Biochemist: Which surface does this minibinder cover on its target, a PRC-barrel domain-containing protein from Sphingomonadales?

The target sequence: MSGPEAENPGDLIASDRVEGTAVYNRAGDRLGHISNFMVDKRSGQVRYAVLSFGGFLGLGNDRYPLPWSILNYNKDKGGYVVDLDREKLDEAPRHLPGVQPDYDEAYGRSVFSYYGLIYPW

The starting binder: ELSEKDLIYYAKQLARFFKRAKTEARRRQIANAMYNLYIKEAGYTVDELIEKLKEYLSSEKLEYLREYIKSLQ

The two are predicted to dock like this:
Amino acid sequence: MSGPEAENPGDLIASDRVEGTAVYNRAGDRLGHISNFMVDKRSGQVRYAVLSFGGFLGLGNDRYPLPWSILNYNKDKGGYVVDLDREKLDEAPRHLPGVQPDYDEAYGRSVFSYYGLIYPW
Amino acid sequence: ELSEKDLIYYAKQLARFFKRAKTEARRRQIANAMYNLYIKEAGYTVDELIEKLKEYLSSEKLEYLREYIKSLQ
């Protein structure tokens, strides 16, 4: 039922409404959920939504930074849809939940390039 | 499930993070992750983990990791 867009009809959404929201592929398969955002400290822009997906027993799910622009909210599913499949995610930049990368410019360029986007900052 | 591809991916990544770490707290955080992933979950010995990391890290950093990770067992 609930999803961030369904409960916030305006142009803004509270970040705690997006965190935990399910993420699906285009075929409707549930991939995982949004763990958190990475927000530019200076501008306030959201650069990444971090997908929680996969992982190992005892270590929890892996973290997949996704460019924010590739997420599309679907009110019928109550979650976000991405045009990604499991093969794409198998090769994607990811990290363990307890060991976050520096999220510097070089890392950002590599992540955006993987998803076919230009890093705009 | 731990695949060989995942283990190779994380060995390279964690080594890079360890090499670039600027604080002791960060170095320990990364070393703890190596211990949990390779020793506890994947069943490596310390020697096997160090061998996997040799192409990425200096002997000084490898000796630090060897001693620290042995202390966690």
């Amino acid at each position: 039922m609930s999803g961030p867009e369904a409960e916030n009809p305006g142009d803004l959404i509270a970040s705690d409404r997006v965190e935990g929201t399910a993420v699906y592929n285009r075929a409707g398969d549930r991939l995982g959920h949004i763990s958190n955002f990475m927000v530019d400290k200076r501008s306030g822009q959201v650069r990444y939504a971090v997908l929680s997906f996969g992982g190992f027993l005892g270590l929890g799910n892996d973290r997949y930074p996704l460019p924010w622009s590739i997420l599309n909210y679907n009110k019928d599913k109550g979650g976000y849809v991405v045009d990604l499949d499991r093969e794409k995610l198998d090769e994607a930049p990811r990290h363990l939940p307890g060991v976050q990368p520096d999220y510097d410019e070089a890392y950002g360029r590599s992540v955006f390039s993987y998803y076919g986007l230009i890093y705009p900052w | 499930e731990l695949s060989e591809k995942d283990l190779i991916y994380y060995a390279k990544q964690l080594a890079r993070f360890f090499k670039r770490a600027k604080t002791e707290a960060r170095r320990r955080q990364i070393a703890n992750a190596m211990y949990n992933l390779y020793i506890k979950e994947a069943g490596y010995t310390v020697d096997e983990l160090i061998e996997k990391l040799k192409e990425y890290l200096s002997s000084e950093k490898l000796e630090y990791l060897r001693e620290y990770i042995k202390s966690l067992q």

Structural biologist: Two binder helices lie across a surface made mostly of loops, one carrying target F56 and L59, another running through R94 to D104. The structures and binding changes here are computational predictions, not observations. Residues we cite from 55 upward are the target's, and lower numbers are the binder's. Each step mutates the reference, the best design so far.

Biochemist: What does L37Y do? That leucine, in the second helix, rests against target F56 and L59.

Structural biologist: The mutant is predicted to bind better and becomes the reference. Tyrosine keeps both contacts and adds L57 and L96, so its larger ring probably bridges the hydrophobic parts of the two loops.

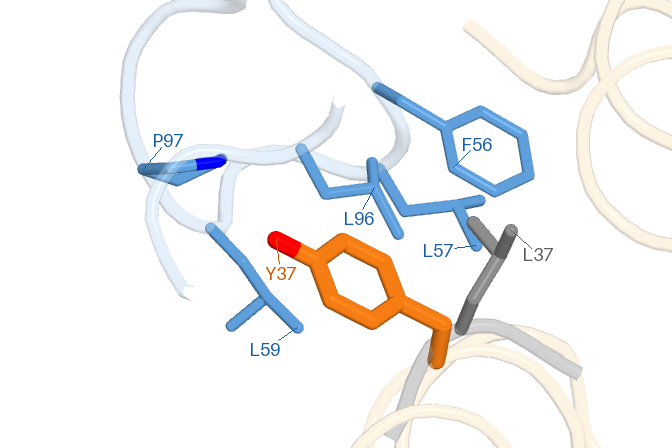
Binder mutation L37Y, with the old side chain gray, the new one orange, and target F56, L57, L59 and L96 blue. Only one of the repeated predictions is pictured each time, with dashes for its possible hydrogen bonds; the discussion ignores those that don't recur across predictions.

Biochemist: And F17W, in the first helix, where phenylalanine meets target V99, Q100 and P101?

Structural biologist: It is disfavored by the calculation. Tryptophan touches the same residues, but binder Q29 loses its hydrogen bond to the G98 backbone. The extra bulk may shift the fit in this setting.

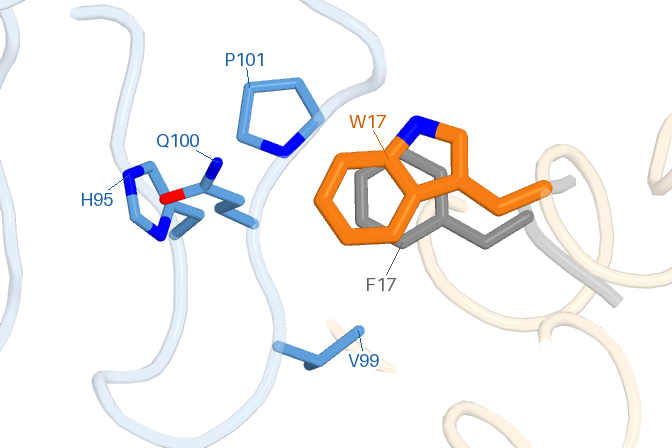
F17W beside target H95, V99, Q100 and P101.

Biochemist: What about R20M, A33L and Y37W together? R20 forms a salt bridge with target D104, A33 grazes V99, and Y37 spans F56, L57, L59 and L96.

Structural biologist: That is a far poorer predicted binder. The model cannot place it reliably on the target, so there are no contacts to interpret and no single mutation to blame.

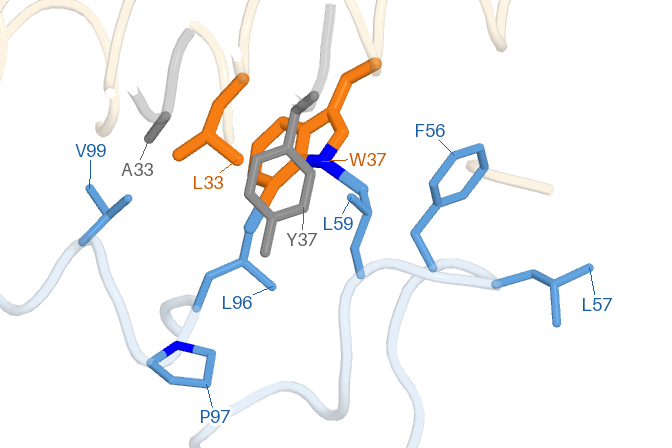
Y37W and A33L with target F56, L59, L96 and V99.

Biochemist: How does E41V fare? The glutamate lies against target L57 and L59.

Structural biologist: Predicted binding is about unchanged, so the reference keeps E41. Valine touches the same leucines, suggesting that the charge contributes little.

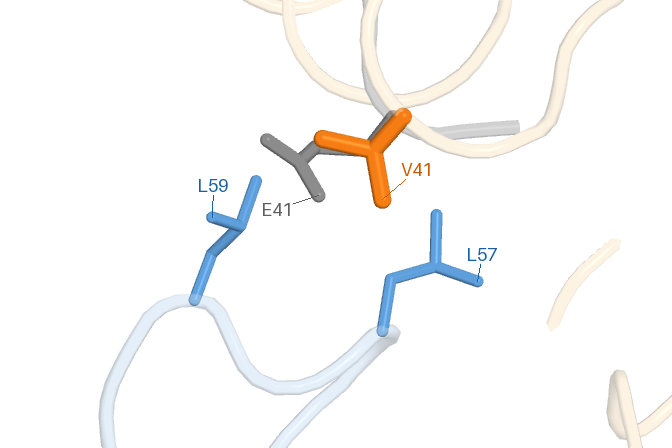
E41V next to target L57 and L59.

Biochemist: Take Y9F, Q29E and Y37L. Y9 and Q29 hydrogen-bond to the target backbone at R94 and G98, respectively, while Y37 bridges the loops.

Structural biologist: The combination is expected to reduce affinity greatly. Both hydrogen bonds disappear, and leucine no longer reaches L57 or L96. Any of these losses could contribute.

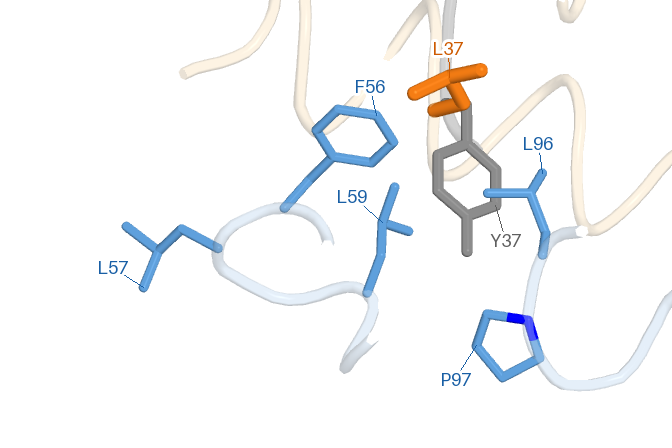
Y37L among target F56, L57, L59 and L96.

Biochemist: Y37F removes just the hydroxyl from the residue touching target F56, L57, L59 and L96. What follows?

Structural biologist: It is inferior by the score, and Y37 stays. Phenylalanine loses L57, so the longer reach of tyrosine seems useful in this background.

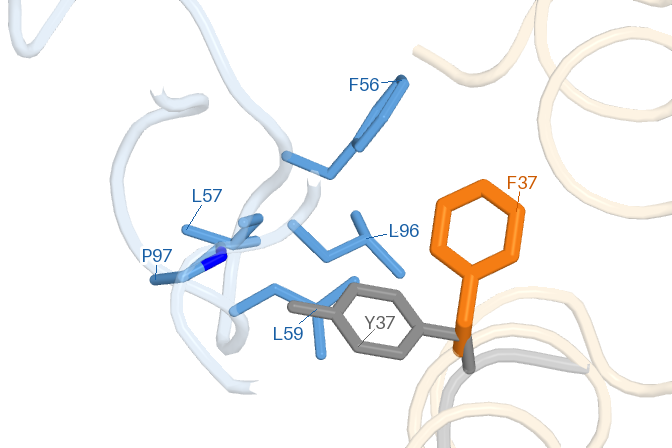
Y37F with target F56, L57, L59 and L96.

Biochemist: Suppose F17W, Y37F and E41V come together. F17 covers target V99 through P101, Y37 bridges the loops, and E41 touches L57 and L59.

Structural biologist: This step is favored by the calculation, and all three enter the reference. W17 now also reaches target H95, F37 contacts F56, L59 and L96, and V41 meets L59. None helps alone, so their effects appear to depend on one another, perhaps through a small shift in how the helices sit.

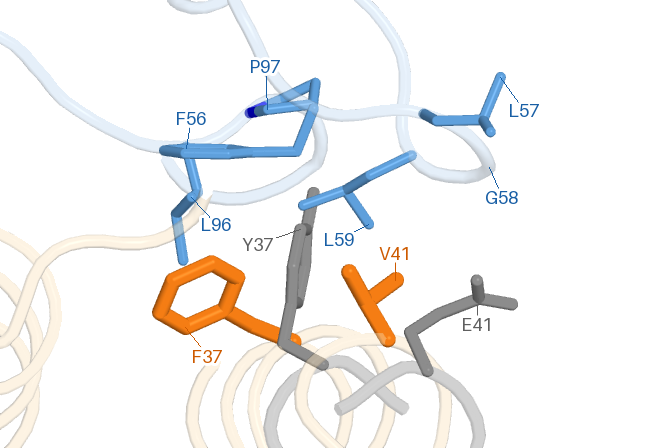
Y37F and E41V against target F56, L57, L59 and L96.

Biochemist: What of Q13A? The glutamine hydrogen-bonds to the backbone of target R94 and leans on H95.

Structural biologist: It is predicted to bind far worse. Alanine makes no lasting contact, binder Y10 loses its hydrogen bond to R94, and W17 loses Q100. Q13 probably anchors this loop for its neighbors too.

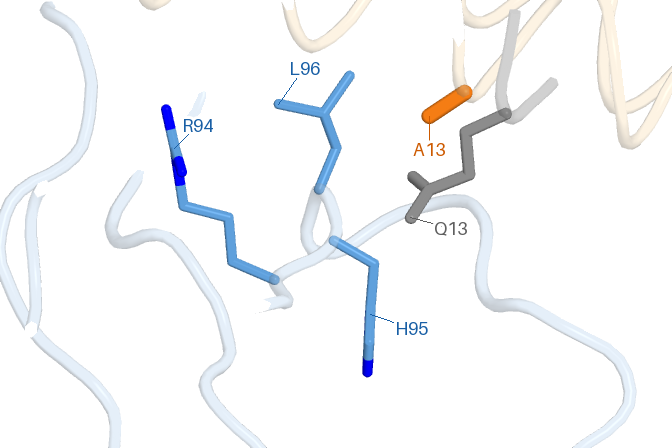
Q13A facing target R94, H95 and L96.

Biochemist: And L2D with F37Y? L2 touches target F56, while F37 touches F56, L59 and L96.

Structural biologist: The pair gives a poorer predicted binder. Aspartate finds no stable partner, and tyrosine gains a hydrogen bond to the P97 backbone but loses L59. The salt bridge from binder R20 to D104 also goes. A charge may suit F56 poorly, though this step cannot separate the causes.

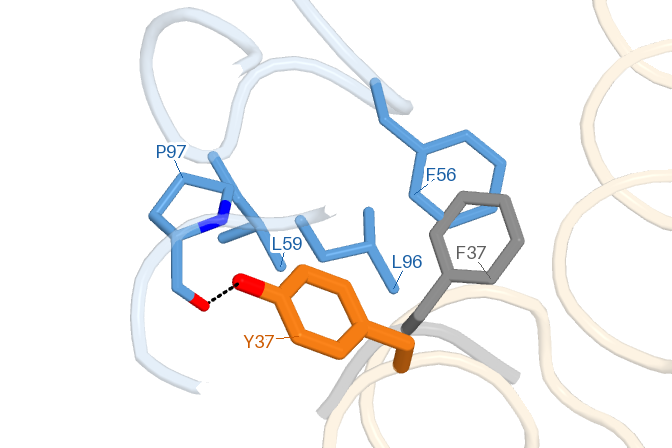
F37Y near target F56, L59, L96 and P97.

Biochemist: How about A33E with F37I? A33 now sits against target V99, and F37 against F56, L59 and L96.

Structural biologist: The calculation strongly disfavors them. Isoleucine misses F56, glutamate lies against G98 and V99, and binder Y10 loses R94 and H95. Both removing the ring and placing a charge beside valine could be costly.

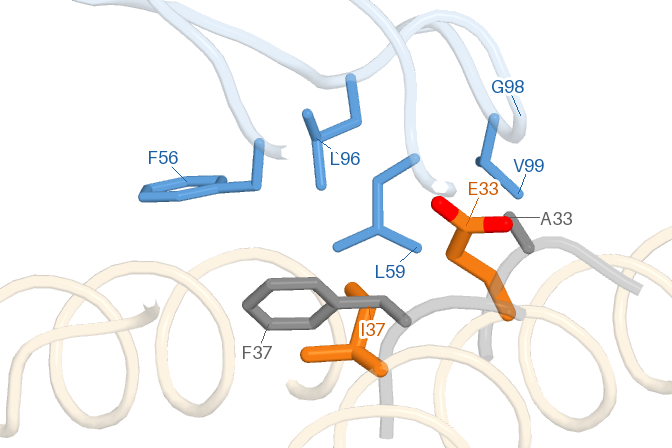
F37I and A33E with target F56, L59, L96, G98 and V99.

Biochemist: Y10 contacts target F56, R94, H95 and L96, and hydrogen-bonds to D62 and R94. What does Y10F do?

Structural biologist: Expected affinity is about level, and the reference retains Y10. Phenylalanine keeps the packing without either hydrogen bond. Those bonds may only just repay the cost of taking the hydroxyl out of water.

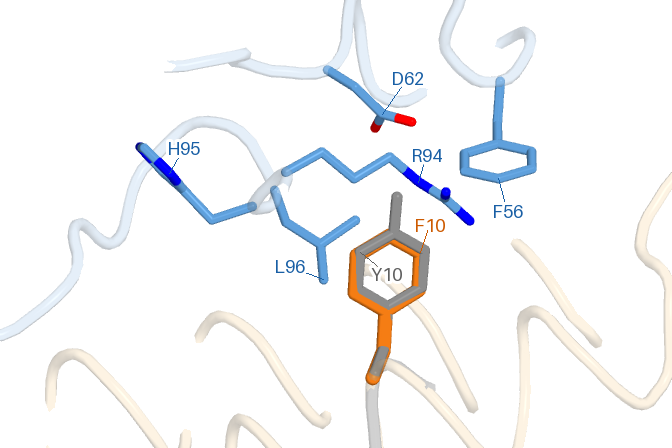
Y10F amid target F56, D62, R94, H95 and L96.

Biochemist: Consider Q13W with W17Y. Q13 engages target R94 and H95, and W17 covers H95 and V99 through P101.

Structural biologist: By the score, that design is far inferior. W13 contacts target Y107 instead, giving up the backbone hydrogen bond, and Y17 retains only P101. A new salt bridge from binder R16 to D104 apparently cannot compensate.

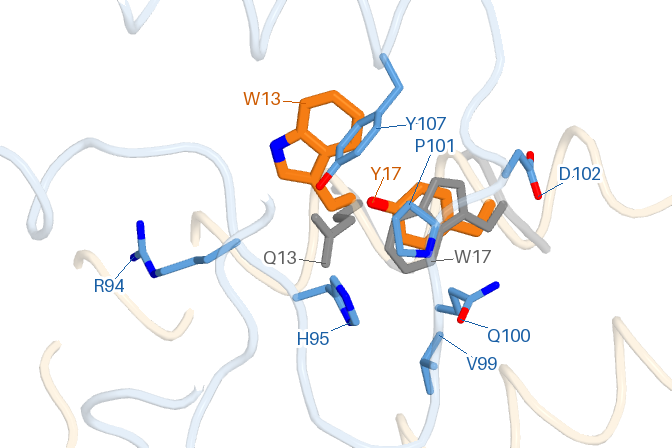
W17Y and Q13W alongside target R94, H95, V99, P101 and Y107.

Biochemist: What happens with Y9F and A33T? Y9 lies along target R94 and bonds to its backbone, and A33 touches V99.

Structural biologist: They are expected to reduce affinity. F9 still touches R94 but cannot make the hydrogen bond, while threonine adds L96. The lost bond or crowding at position 33 could be responsible.

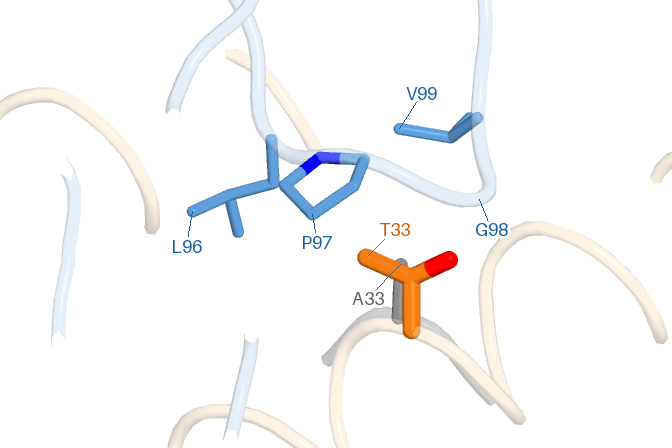
A33T beside target L96, P97, G98 and V99.

Biochemist: And E1S with L2I, at the binder's N-terminus? E1 only brushes target F56, while L2 rests on it.

Structural biologist: This is a better predicted binder, and both mutations join the reference. Serine has no persistent contact and isoleucine still meets F56, so the contacts do not explain the gain.

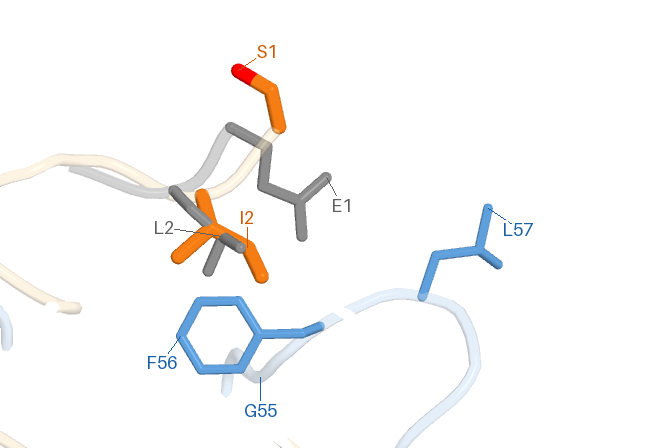
L2I and E1S near target G55, F56 and L57.

Biochemist: What about Y10H, N36Q and F37Y? Y10 engages target F56, D62 and R94 through L96, N36 skims L59, and F37 meets F56, L59 and L96.

Structural biologist: That variant is predicted to bind much worse. Histidine keeps the D62 hydrogen bond but loses F56 and the bond to R94. Q36 has no regular partner, Y37 touches only L96 and P97, and binder Q13 loses its backbone bond. Uncovering F56 is plausibly part of the cost.

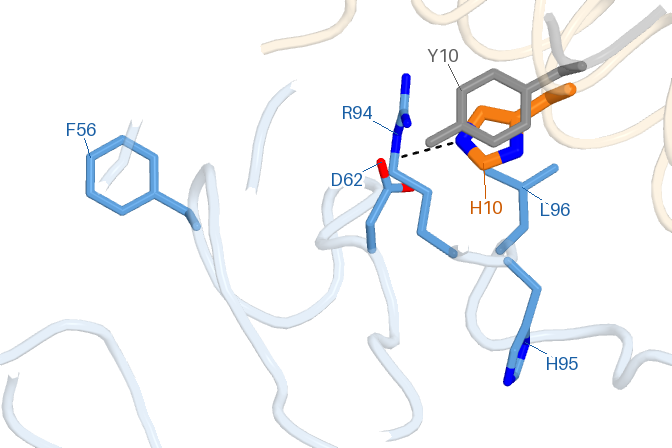
Y10H with target F56, D62, R94, H95 and L96.

Biochemist: How do Y9F, Q29R and F37L fare? Y9 bonds to the target backbone at R94, Q29 bonds at G98 and touches V99, and F37 meets F56, L59 and L96.

Structural biologist: They are heavily disfavored by the calculation. Leucine keeps the same partners, but arginine hardly reaches G98 or V99, and both backbone hydrogen bonds vanish. Their loss may matter, as may the smaller side chain at 37.

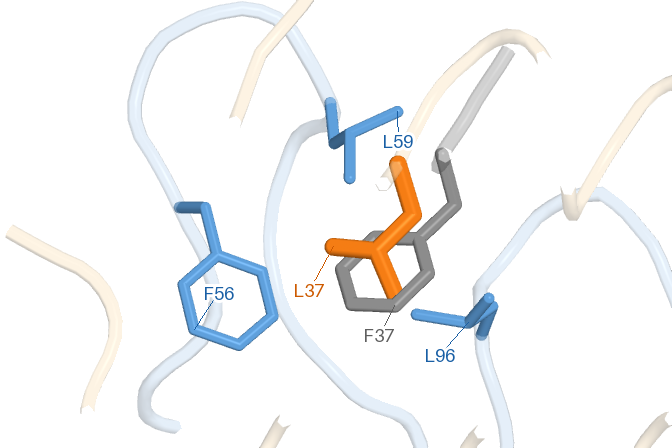
F37L against target F56, L59 and L96.

Biochemist: Which design is best overall?

Structural biologist: The one carrying E1S, L2I, F17W, L37F and E41V. It is predicted to bind far better than the start, with a confidently modelled interface.

Its sequence: SISEKDLIYYAKQLARWFKRAKTEARRRQIANAMYNFYIKVAGYTVDELIEKLKEYLSSEKLEYLREYIKSLQ

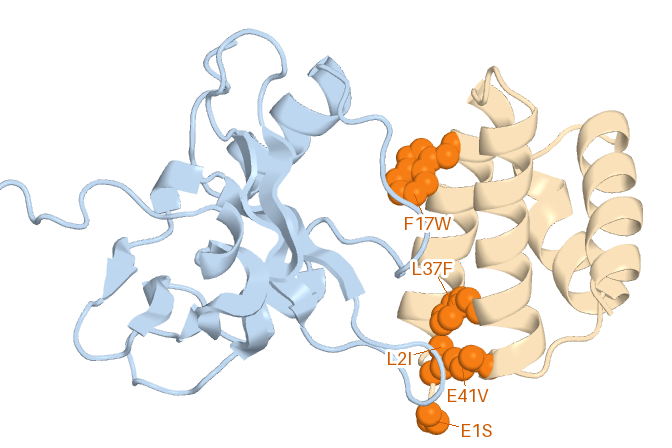
The whole final complex, with the target pale blue, the binder pale orange, and side chains that differ from the start as orange spheres.

Biochemist: So what does this target want from a binder?

Structural biologist: The predictions favor hydrophobic cover for its loops, together with hydrogen bonds to their backbone. Aromatic rings at binder positions 10 and 37 cover target F56 and L96, and the hydroxyl at 10 appears dispensable. Isoleucine at 2 borders F56. W17 spans H95 and V99 through P101, but is favored with F37 and V41 rather than alone.

Among polar residues, Q13 has the clearest support, bonding to the target's R94 backbone. Y9 and Q29 also bond to backbone, though they change only in combinations. Binder K5, R20 and R26 supply positive charges for target D90 and E91, D104, and D102, respectively.

The predictions argue against shortening Q13. They also disfavor combinations that remove backbone hydrogen bonds, enlarge A33, put aspartate at 2, or replace the ring at 37 with an aliphatic side chain.